# Design review: a nanobody against a Methylobacterium DUF6894 protein

The starting design is a 121-residue nanobody (VHH) with no reliably predicted position on its target, a DUF6894 domain-containing protein from Methylobacterium. All structures and binding outcomes here are computed, not measured.

Target sequence: MQRYFFDLSAGAWQCRDDIGLILCSQDEIRAEATRTAIAFAGAGLSGADLSDLKVRVRDRAGEPVMTVSLALTVRGPEEPVRLGLAPRPARPRMVRAA

Starting design: QVQLVESGGGLVQAGGSLRLSCAASGFTVSLNFMGWYRQAPGKQRELVAAIFDSGRTFYADFVKGRFTISRGNAKNTVYLQMNSLSVEDTAVYYCATDYDEGGGGGEMAYWGQGTQVTVSS

Computed backbone of the complex, before any changes:
């Protein structure tokens, strides 16, 4: 059982945890780091650099313990699903579905 | 009904201090993530400081130890003490929470109307 500190970054934005929490297991540390990352992603969605959001956990001595990263991927519209006309992968030219 | 009402803004000389308040109703401040944000003209809204339900606090690097977020749980209120203010701190300051009555949101669900802070040189 030790005190752990959960520092955040999102691109150039940095935020140091000066209080920390006393936790007893790796599972508790992971859960809190994950909760921290998710809460901050929600807090920073307007204009935040979510592609580079990290929570770095350190112990009282400043030694790294764990890092949780969130990555948001935004893609264009999904491509239409082809209906029943795909050639077998090992052989043929691709054809457009009807 | 969830409401967040900011107060305490105003005009202040550079080097001065202000204390912002965010009075909350419809949910419990100490059980939720609370944040102070600011938006200057022509800039995106940016996080200034946050406090988690655990009491952990987070500050943007530009704060440089000048601001302190805190909460008064008996008054269901979040505060931002701002010291050593400079012209660059001029902005509308907003309080926000991730509280969600229906669950499942990943964004700040409620925002206050904002309070203007103007720092003159």
């Amino acid at each position: 059982m030790q005190r752990y500190f959960f520092d955040l970054s999102a691109g150039a934005w940095q935020c140091r945890d000066d209080i920390g929490l006393i936790l007893c297991s790796q599972d508790e540390i992971r859960a809190e780091a994950t909760r921290t990352a998710i809460a901050f992603a929600g807090a920073g969605l307007s204009g935040a650099d979510l592609s580079d959001l990290k929570v770095r956990v350190r112990d009282r001595a400043g030694e790294p313990v764990m890092t949780v990263s969130l990555a948001l991927t935004v893609r264009g519209p999904e491509e239409p699903v082809r209906l029943g006309l795909a050639p077998r992968p090992a052989r043929p030219r691709m054809v457009r579905a009807a | 009904q969830v409401q967040l009402v900011e107060s305490g803004g105003g005009l202040v000389q550079a080097g001065g201090s202000l204390r912002l308040s965010c009075a909350a109703s419809g949910f419990t401040v100490s059980l939720n993530f609370m944040g102070w944000y600011r938006q200057a003209p022509g800039k995106q809204r940016e996080l200034v400081a946050a406090i988690f339900d655990s009491g952990r606090t987070f500050y943007a690097d530009f704060v440089k130890g000048r601001f302190t977020i805190s909460r008064g749980n008996a008054k269901n209120t979040v505060y931002l003490q701002m010291n050593s203010l400079s012209v660059e701190d001029t902005a509308v300051y907003y309080c926000a929470t991730d509280y969600d009555e229906g669950g499942g949101g990943g964004e700040m669900a409620y925002w206050g109307q904002g309070t203007q802070v103007t720092v003159s040189s």

Residues are numbered sequentially along each chain, not by an antibody scheme. Each trial mutates the incumbent, the best binder so far, and is compared with it.

## 1. F33V and R56S

These mutations shrink binder Phe33 in CDR1 and Arg56 in CDR2, neither of which has assignable contacts. The variant underperforms in silico and is dropped. Its placement is also uncertain, so contacts offer no explanation.

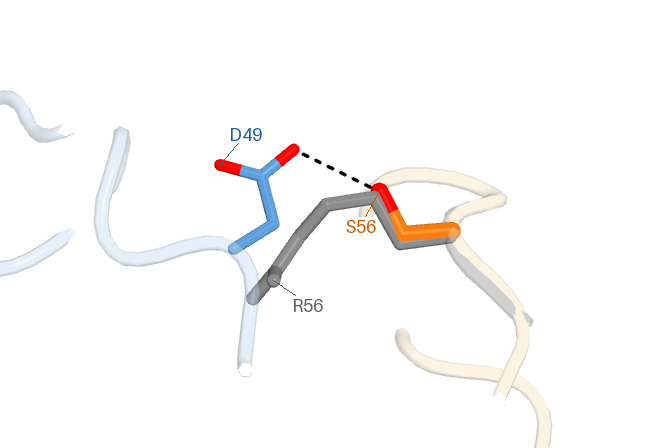
R56S near target Asp49, with the old binder laid onto the new pose, the old side chain gray, the new one orange and the target blue. Throughout, dashed lines are the polar contacts of just the one model drawn; the text follows the consensus of the predictions, so the two can differ.

## 2. T57D and F58N

In the binder's CDR2, Thr57 becomes acidic and Phe58 trades its ring for an amide. The predicted effect is negative. No dependable pose emerges, and the starting design stays.

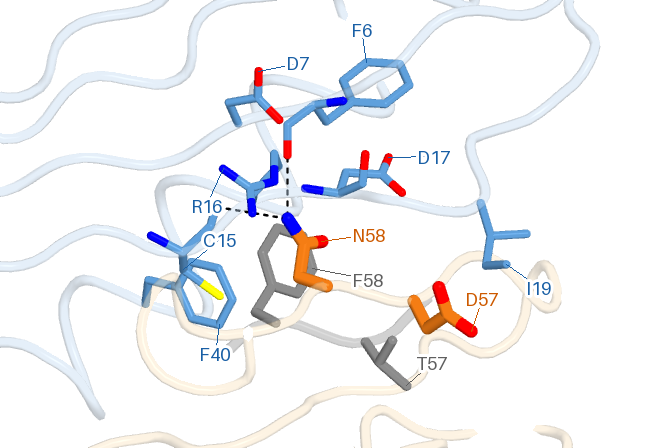
T57D and F58N beside target Phe6, Cys15, Arg16, Asp17 and Phe40.

## 3. F33Y and S54I

Binder Phe33 gains a hydroxyl and Ser54 in CDR2 becomes hydrophobic. The calculation disfavors the pair, and with the pose still unresolved, the cause is unknown.

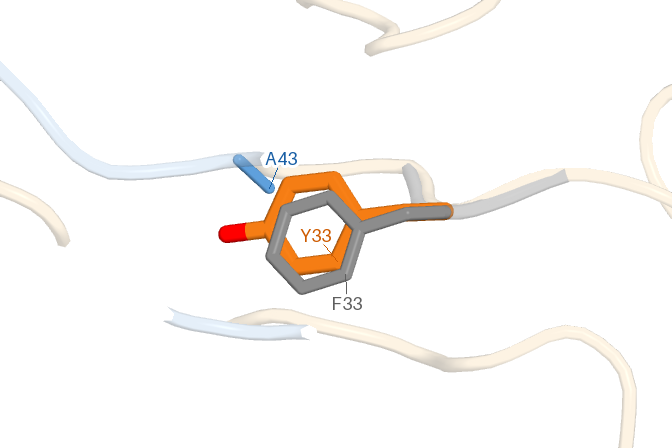
F33Y near target Ala43, with the old binder laid onto the new pose.

## 4. M108I

Flexible Met108 in the binder's CDR3 becomes a beta-branched isoleucine. Predicted affinity is lower, so methionine stays. Neither model is certain enough to show why.

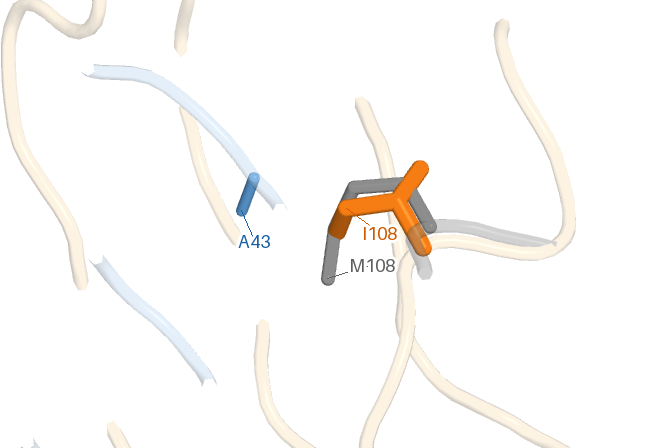
M108I near target Ala43, with the old binder laid onto the new pose.

## 5. D98N and E107M

Binder Asp98 and Glu107, acidic CDR3 residues without established partners, both become neutral. The variant outperforms the start in silico and becomes the incumbent.

A credible pose now appears. Asn98 lightly contacts target Ile38, Ala39, Gly42 and Ala43, while Met107 grazes Ile38 and Gly42. This uncharged patch offers little to compensate a buried carboxylate, so removing charge plausibly helps, though neither mutation can be credited alone.

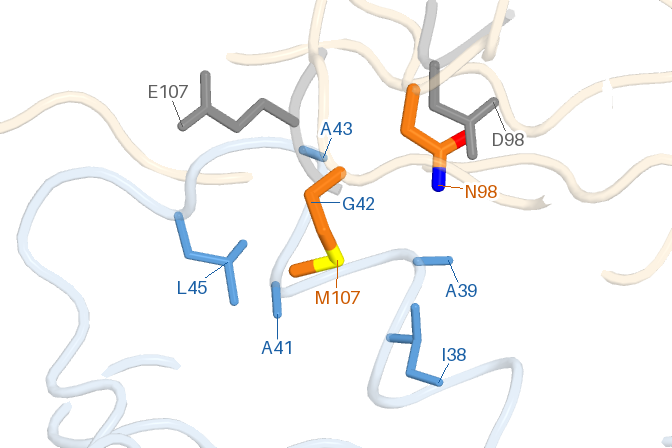
D98N and E107M beside target Ile38, Ala39, Gly42 and Ala43.

## 6. M107L

Binder Met107, which grazes target Ile38 and Gly42, becomes leucine. Predicted affinity is essentially unchanged, and methionine is retained. Leu107 rests more fully on Gly42, while binder Arg56 loses its contact with target Leu21. Either hydrophobic side chain seems acceptable here.

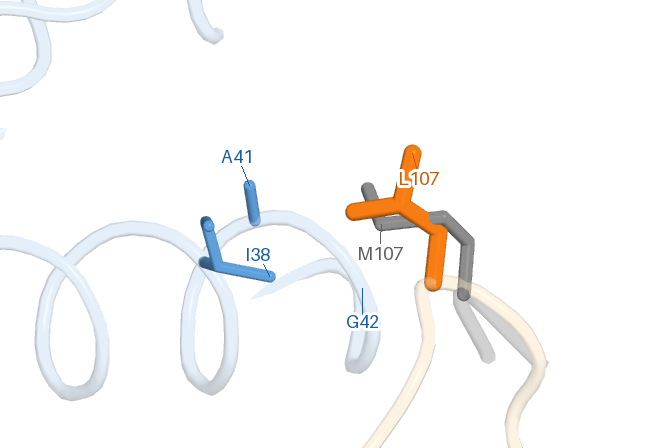
M107L beside target Ile38, Ala41 and Gly42.

## 7. R56N and A109N

Both positions become asparagine. Binder Arg56 lies against target Phe6, Asp17, Ile19, Gly20 and Leu21, with a salt bridge to Glu32 and a hydrogen bond to Thr36. Binder Ala109 skims target Gly42 and Ala43.

The pair is disfavored by the calculation, and the pose becomes uncertain. A short, neutral amide probably cannot replace arginine's reach and charge, although A109N may contribute.

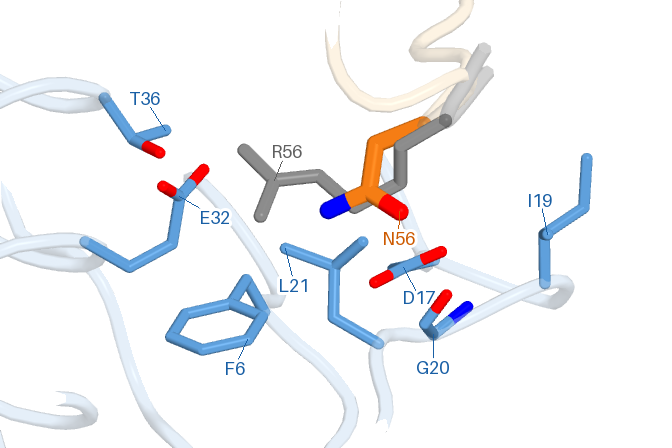
R56N among target Phe6, Asp17, Leu21, Glu32 and Thr36.

## 8. Y59P

Proline replaces binder Tyr59, a CDR2 residue in marginal contact with target Gln14 and Cys15. The predicted effect is positive, and Y59P joins the incumbent.

Pro59 only brushes target Trp13 and Cys15. Elsewhere, binder Met108 gains a backbone-to-backbone hydrogen bond with target Gly42 and settles against Ala43, while binder Arg56 leaves target Phe6. The benefit may therefore come indirectly, from a change in how the binder sits.

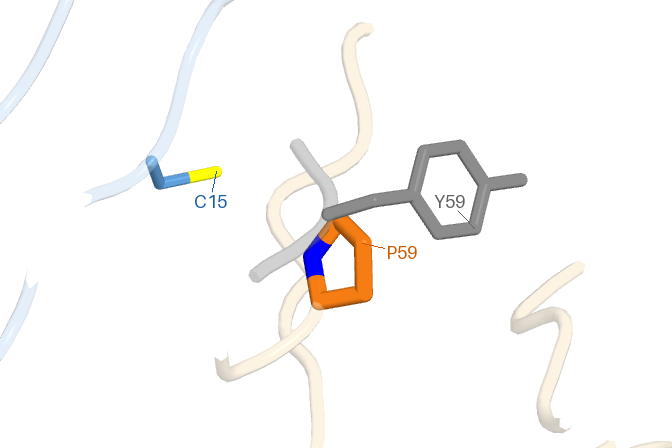
Y59P beside target Cys15.

## 9. R56L

Leucine replaces binder Arg56, which contacts target Ile19, Gly20 and Leu21, pairs with Glu32 and hydrogen-bonds to Thr36, close to the like charge of Arg35. The variant underperforms the incumbent in silico.

Leu56 fits against target Phe6, Gly20, Leu21 and Glu32, and binder Ser54 gains a hydrogen bond to that glutamate. These apparently do not repay the loss of arginine's salt bridge and hydrogen bond.

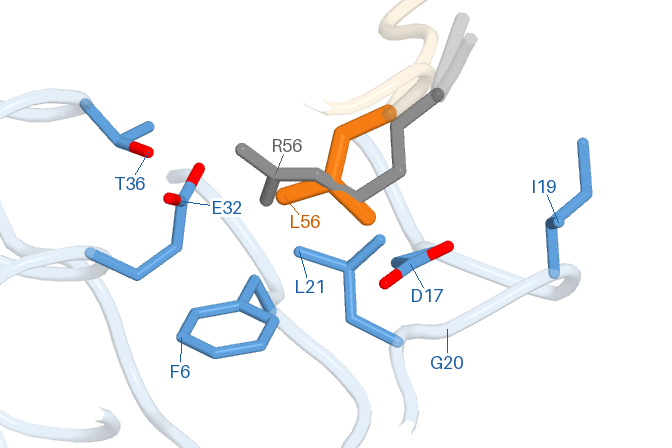
R56L among target Phe6, Gly20, Leu21, Glu32 and Thr36.

## 10. F52H and D53E

Binder Phe52, seated on target Thr36, Ala39 and Phe40, becomes histidine. Its neighbor Asp53, salt-bridged to target Arg35, lengthens to glutamate. Predicted affinity is lower, and neither is kept.

His52 makes only glancing contact with target Glu32, Thr36 and Ala39, and Glu53 stays near Arg35 without the salt bridge. Poorer hydrophobic contact with the helix, the lost ion pair, or both could be responsible.

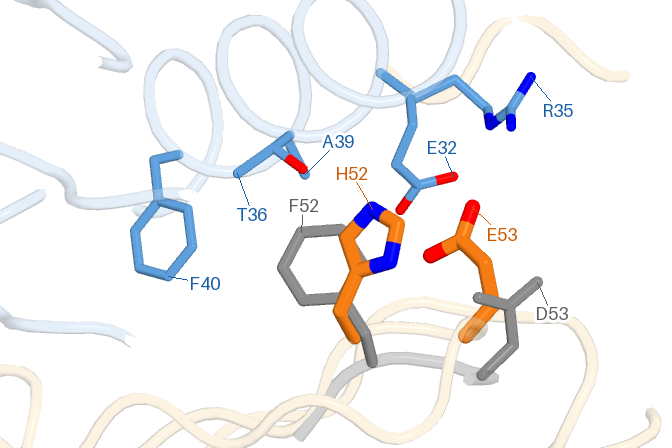
F52H and D53E beside target Glu32, Arg35, Thr36, Ala39 and Phe40.

## 11. F58I

Binder Phe58, whose ring lies against target Cys15, Asp17 and Phe40, becomes isoleucine. The calculation strongly disfavors the mutation and no longer places the binder reliably. Hydrophobicity alone seems insufficient where a flat ring spans the target's strand and helix.

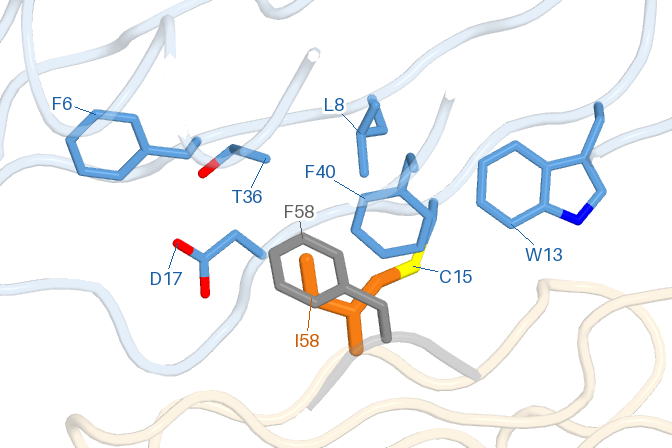
F58I among target Trp13, Cys15, Asp17, Thr36 and Phe40.

## 12. F58D

Aspartate replaces the same binder ring beside target Cys15, Asp17 and Phe40. The predicted effect is large and negative, and the pose is again unresolved. Losing the ring is a likely cause, perhaps compounded by placing an acid near target Asp17.

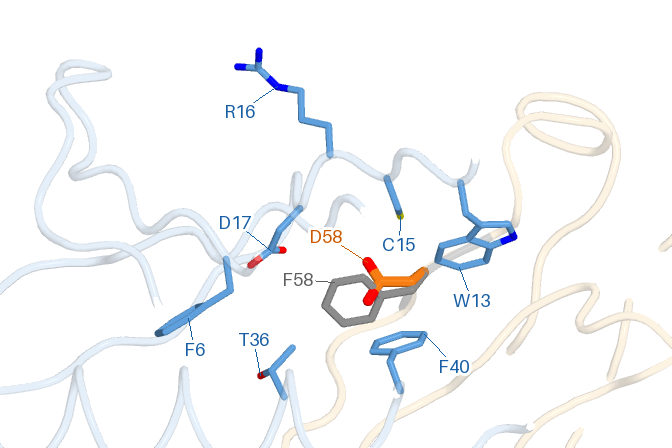
F58D laid onto the earlier design's pose, near target Cys15, Asp17 and Phe40.

## 13. P59A

Binder Pro59, lightly touching target Trp13 and Cys15, becomes alanine. The predicted effect is about neutral, so proline stays.

Ala59 grazes Cys15. Binder Asp61 gains contact with target Cys15, and both it and binder Lys64 hydrogen-bond to the backbone of target Arg16, while binder Arg56 leaves target Gly20. Since alanine serves about as well, the gain in trial 8 may owe more to removing tyrosine than to proline's rigidity.

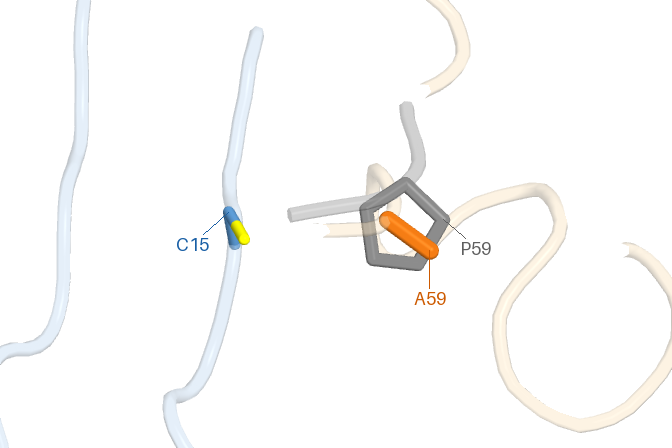
P59A beside target Cys15.

## 14. R56Y

Tyrosine replaces binder Arg56, the partner of target Glu32 and Thr36 alongside Ile19 to Leu21. Predicted affinity is far lower, and no trustworthy pose remains. A rigid, neutral ring cannot form the salt bridge and may fit this space poorly.

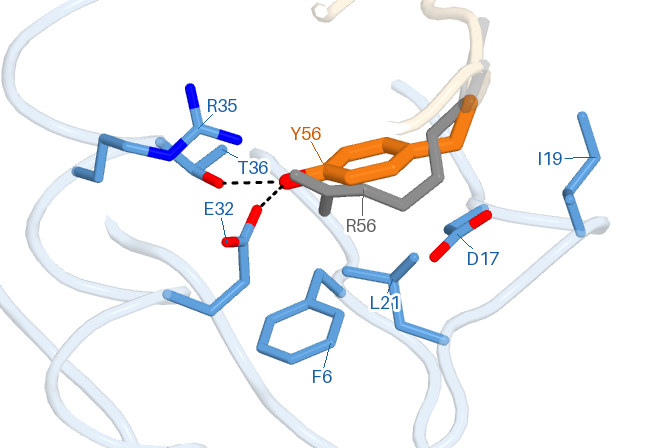
R56Y among target Asp17, Leu21, Glu32, Arg35 and Thr36.

## 15. F58M

Methionine takes the place of binder Phe58 against target Cys15, Asp17 and Phe40. The variant underperforms in silico by a wide margin.

Met58 reaches target Cys15, Thr36 and Phe40, but binder Phe52 loses target Ala39, and binder Arg56 moves away from target Gly20 and Arg35. Together with isoleucine and aspartate, this suggests that the site needs phenylalanine's broad aromatic shape.

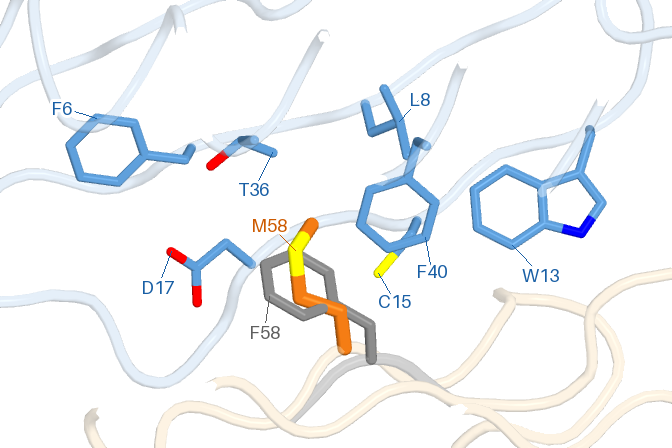
F58M among target Cys15, Asp17, Thr36 and Phe40.

## 16. M108H

Binder Met108, which rests on target Ala43 and shares a backbone hydrogen bond with Gly42, becomes histidine. The mutation is heavily disfavored by the calculation.

His108 keeps only a faint contact with Gly42, and binder Ala60 loses target Trp13. The polar ring may disturb the loop's seating, which would explain how a side-chain change removes a backbone bond.

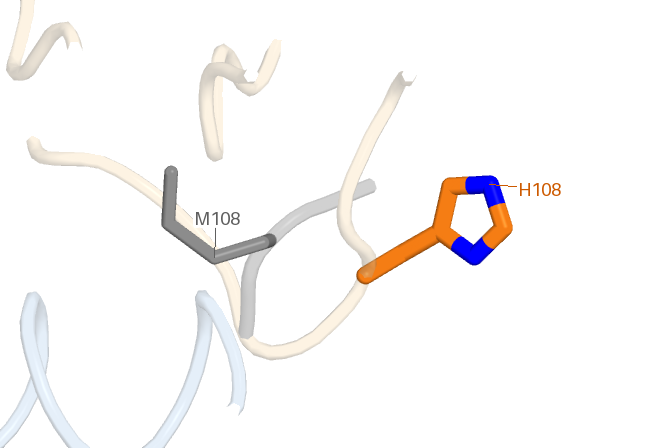
M108H, with the old binder laid onto the new pose and no target residue close enough to draw.

## 17. F52L

Leucine replaces binder Phe52 against target Thr36, Ala39 and Phe40. Predicted affinity is far higher, and this variant becomes the incumbent.

Leu52 keeps Ala39 and Phe40. Binder Arg56 gains a salt bridge with target Asp17 and escapes the like charge of Arg35, giving up close packing with Gly20 and Glu32 but keeping the Glu32 salt bridge. Binder Asp61 now meets target Cys15 and hydrogen-bonds to the Arg16 backbone. The smaller hydrophobic side chain plausibly lets nearby polar groups settle more favorably.

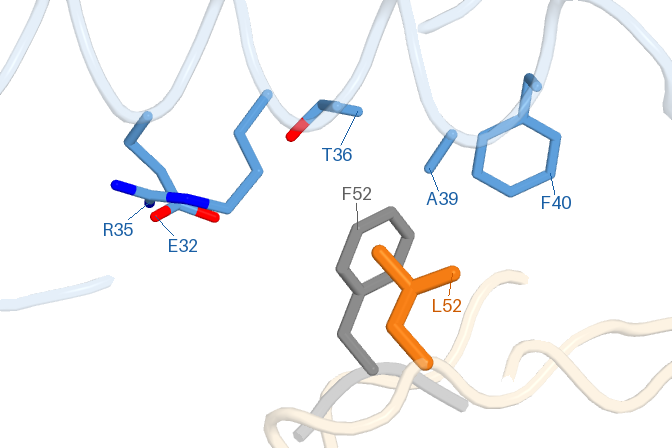
F52L beside target Glu32, Arg35, Thr36, Ala39 and Phe40.

## 18. F33Y and G105N

Binder Phe33, which covers target Ala39, Phe40 and Ala43, becomes tyrosine. Binder Gly105, in CDR3 with no persistent target contact, becomes asparagine. The predicted effect is negative, and the incumbent stands.

Tyr33 keeps those contacts and adds target Gly44, while Asn105 finds no stable partner. However, binder Tyr37 loses its packing against target Ala43, and binder Met108 its backbone bond to target Gly42. Crowding by the hydroxyl or reduced loop flexibility could explain this; neither trial containing F33Y isolates it.

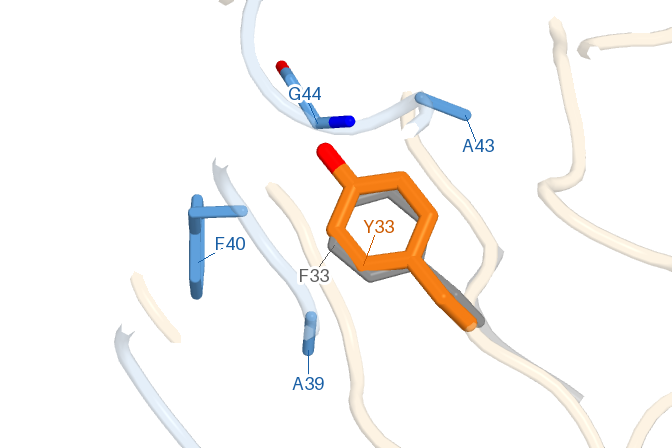
F33Y beside target Ala39, Phe40, Ala43 and Gly44.

## The resulting design

The best design comes from trial 17 and carries F52L, Y59P, D98N and E107M. It far outperforms the start in silico, and its interface is predicted with confidence.

Final design: QVQLVESGGGLVQAGGSLRLSCAASGFTVSLNFMGWYRQAPGKQRELVAAILDSGRTFPADFVKGRFTISRGNAKNTVYLQMNSLSVEDTAVYYCATNYDEGGGGGMMAYWGQGTQVTVSS

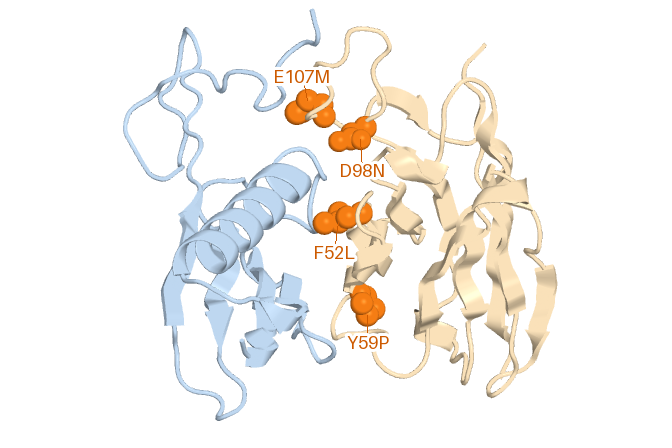
The whole final complex, with the target pale blue, the binder pale orange and side chains that differ from the start as orange spheres.

## What this target wants from a binder

The predictions favor a hydrophobic center around target Phe40, supplied by binder Phe33, Leu47, Ala50, Leu52 and Phe58. Shape matters within it: position 58 strongly prefers phenylalanine to every replacement tried alone, whereas position 52 does much better with leucine. Beside this center, position 56 favors arginine, whose long, positive side chain reaches target Asp17, Glu32 and Thr36.

Along the target loop at Gly42 and Ala43, the modelled interface relies on backbone hydrogen bonds, from binder Gly106 and Met108 to the glycine and from framework Tyr37 to the alanine. Methionine is preferred at 108, and neutral residues at 98 and 107 are favored as a pair, with methionine or leucine serving at 107. Position 59 suits a compact proline or alanine. Binder framework residues Leu47, Ala60, Asp61 and Lys64 engage the target from Trp13 to Asp18, though no mutation tests their importance.

The calculations argue against removing the ring at 58, replacing arginine with a neutral residue at 56, or putting histidine or isoleucine at 108. Valine or tyrosine at 33 and histidine at 52 also warrant caution, but they are disfavored only in combination with other mutations.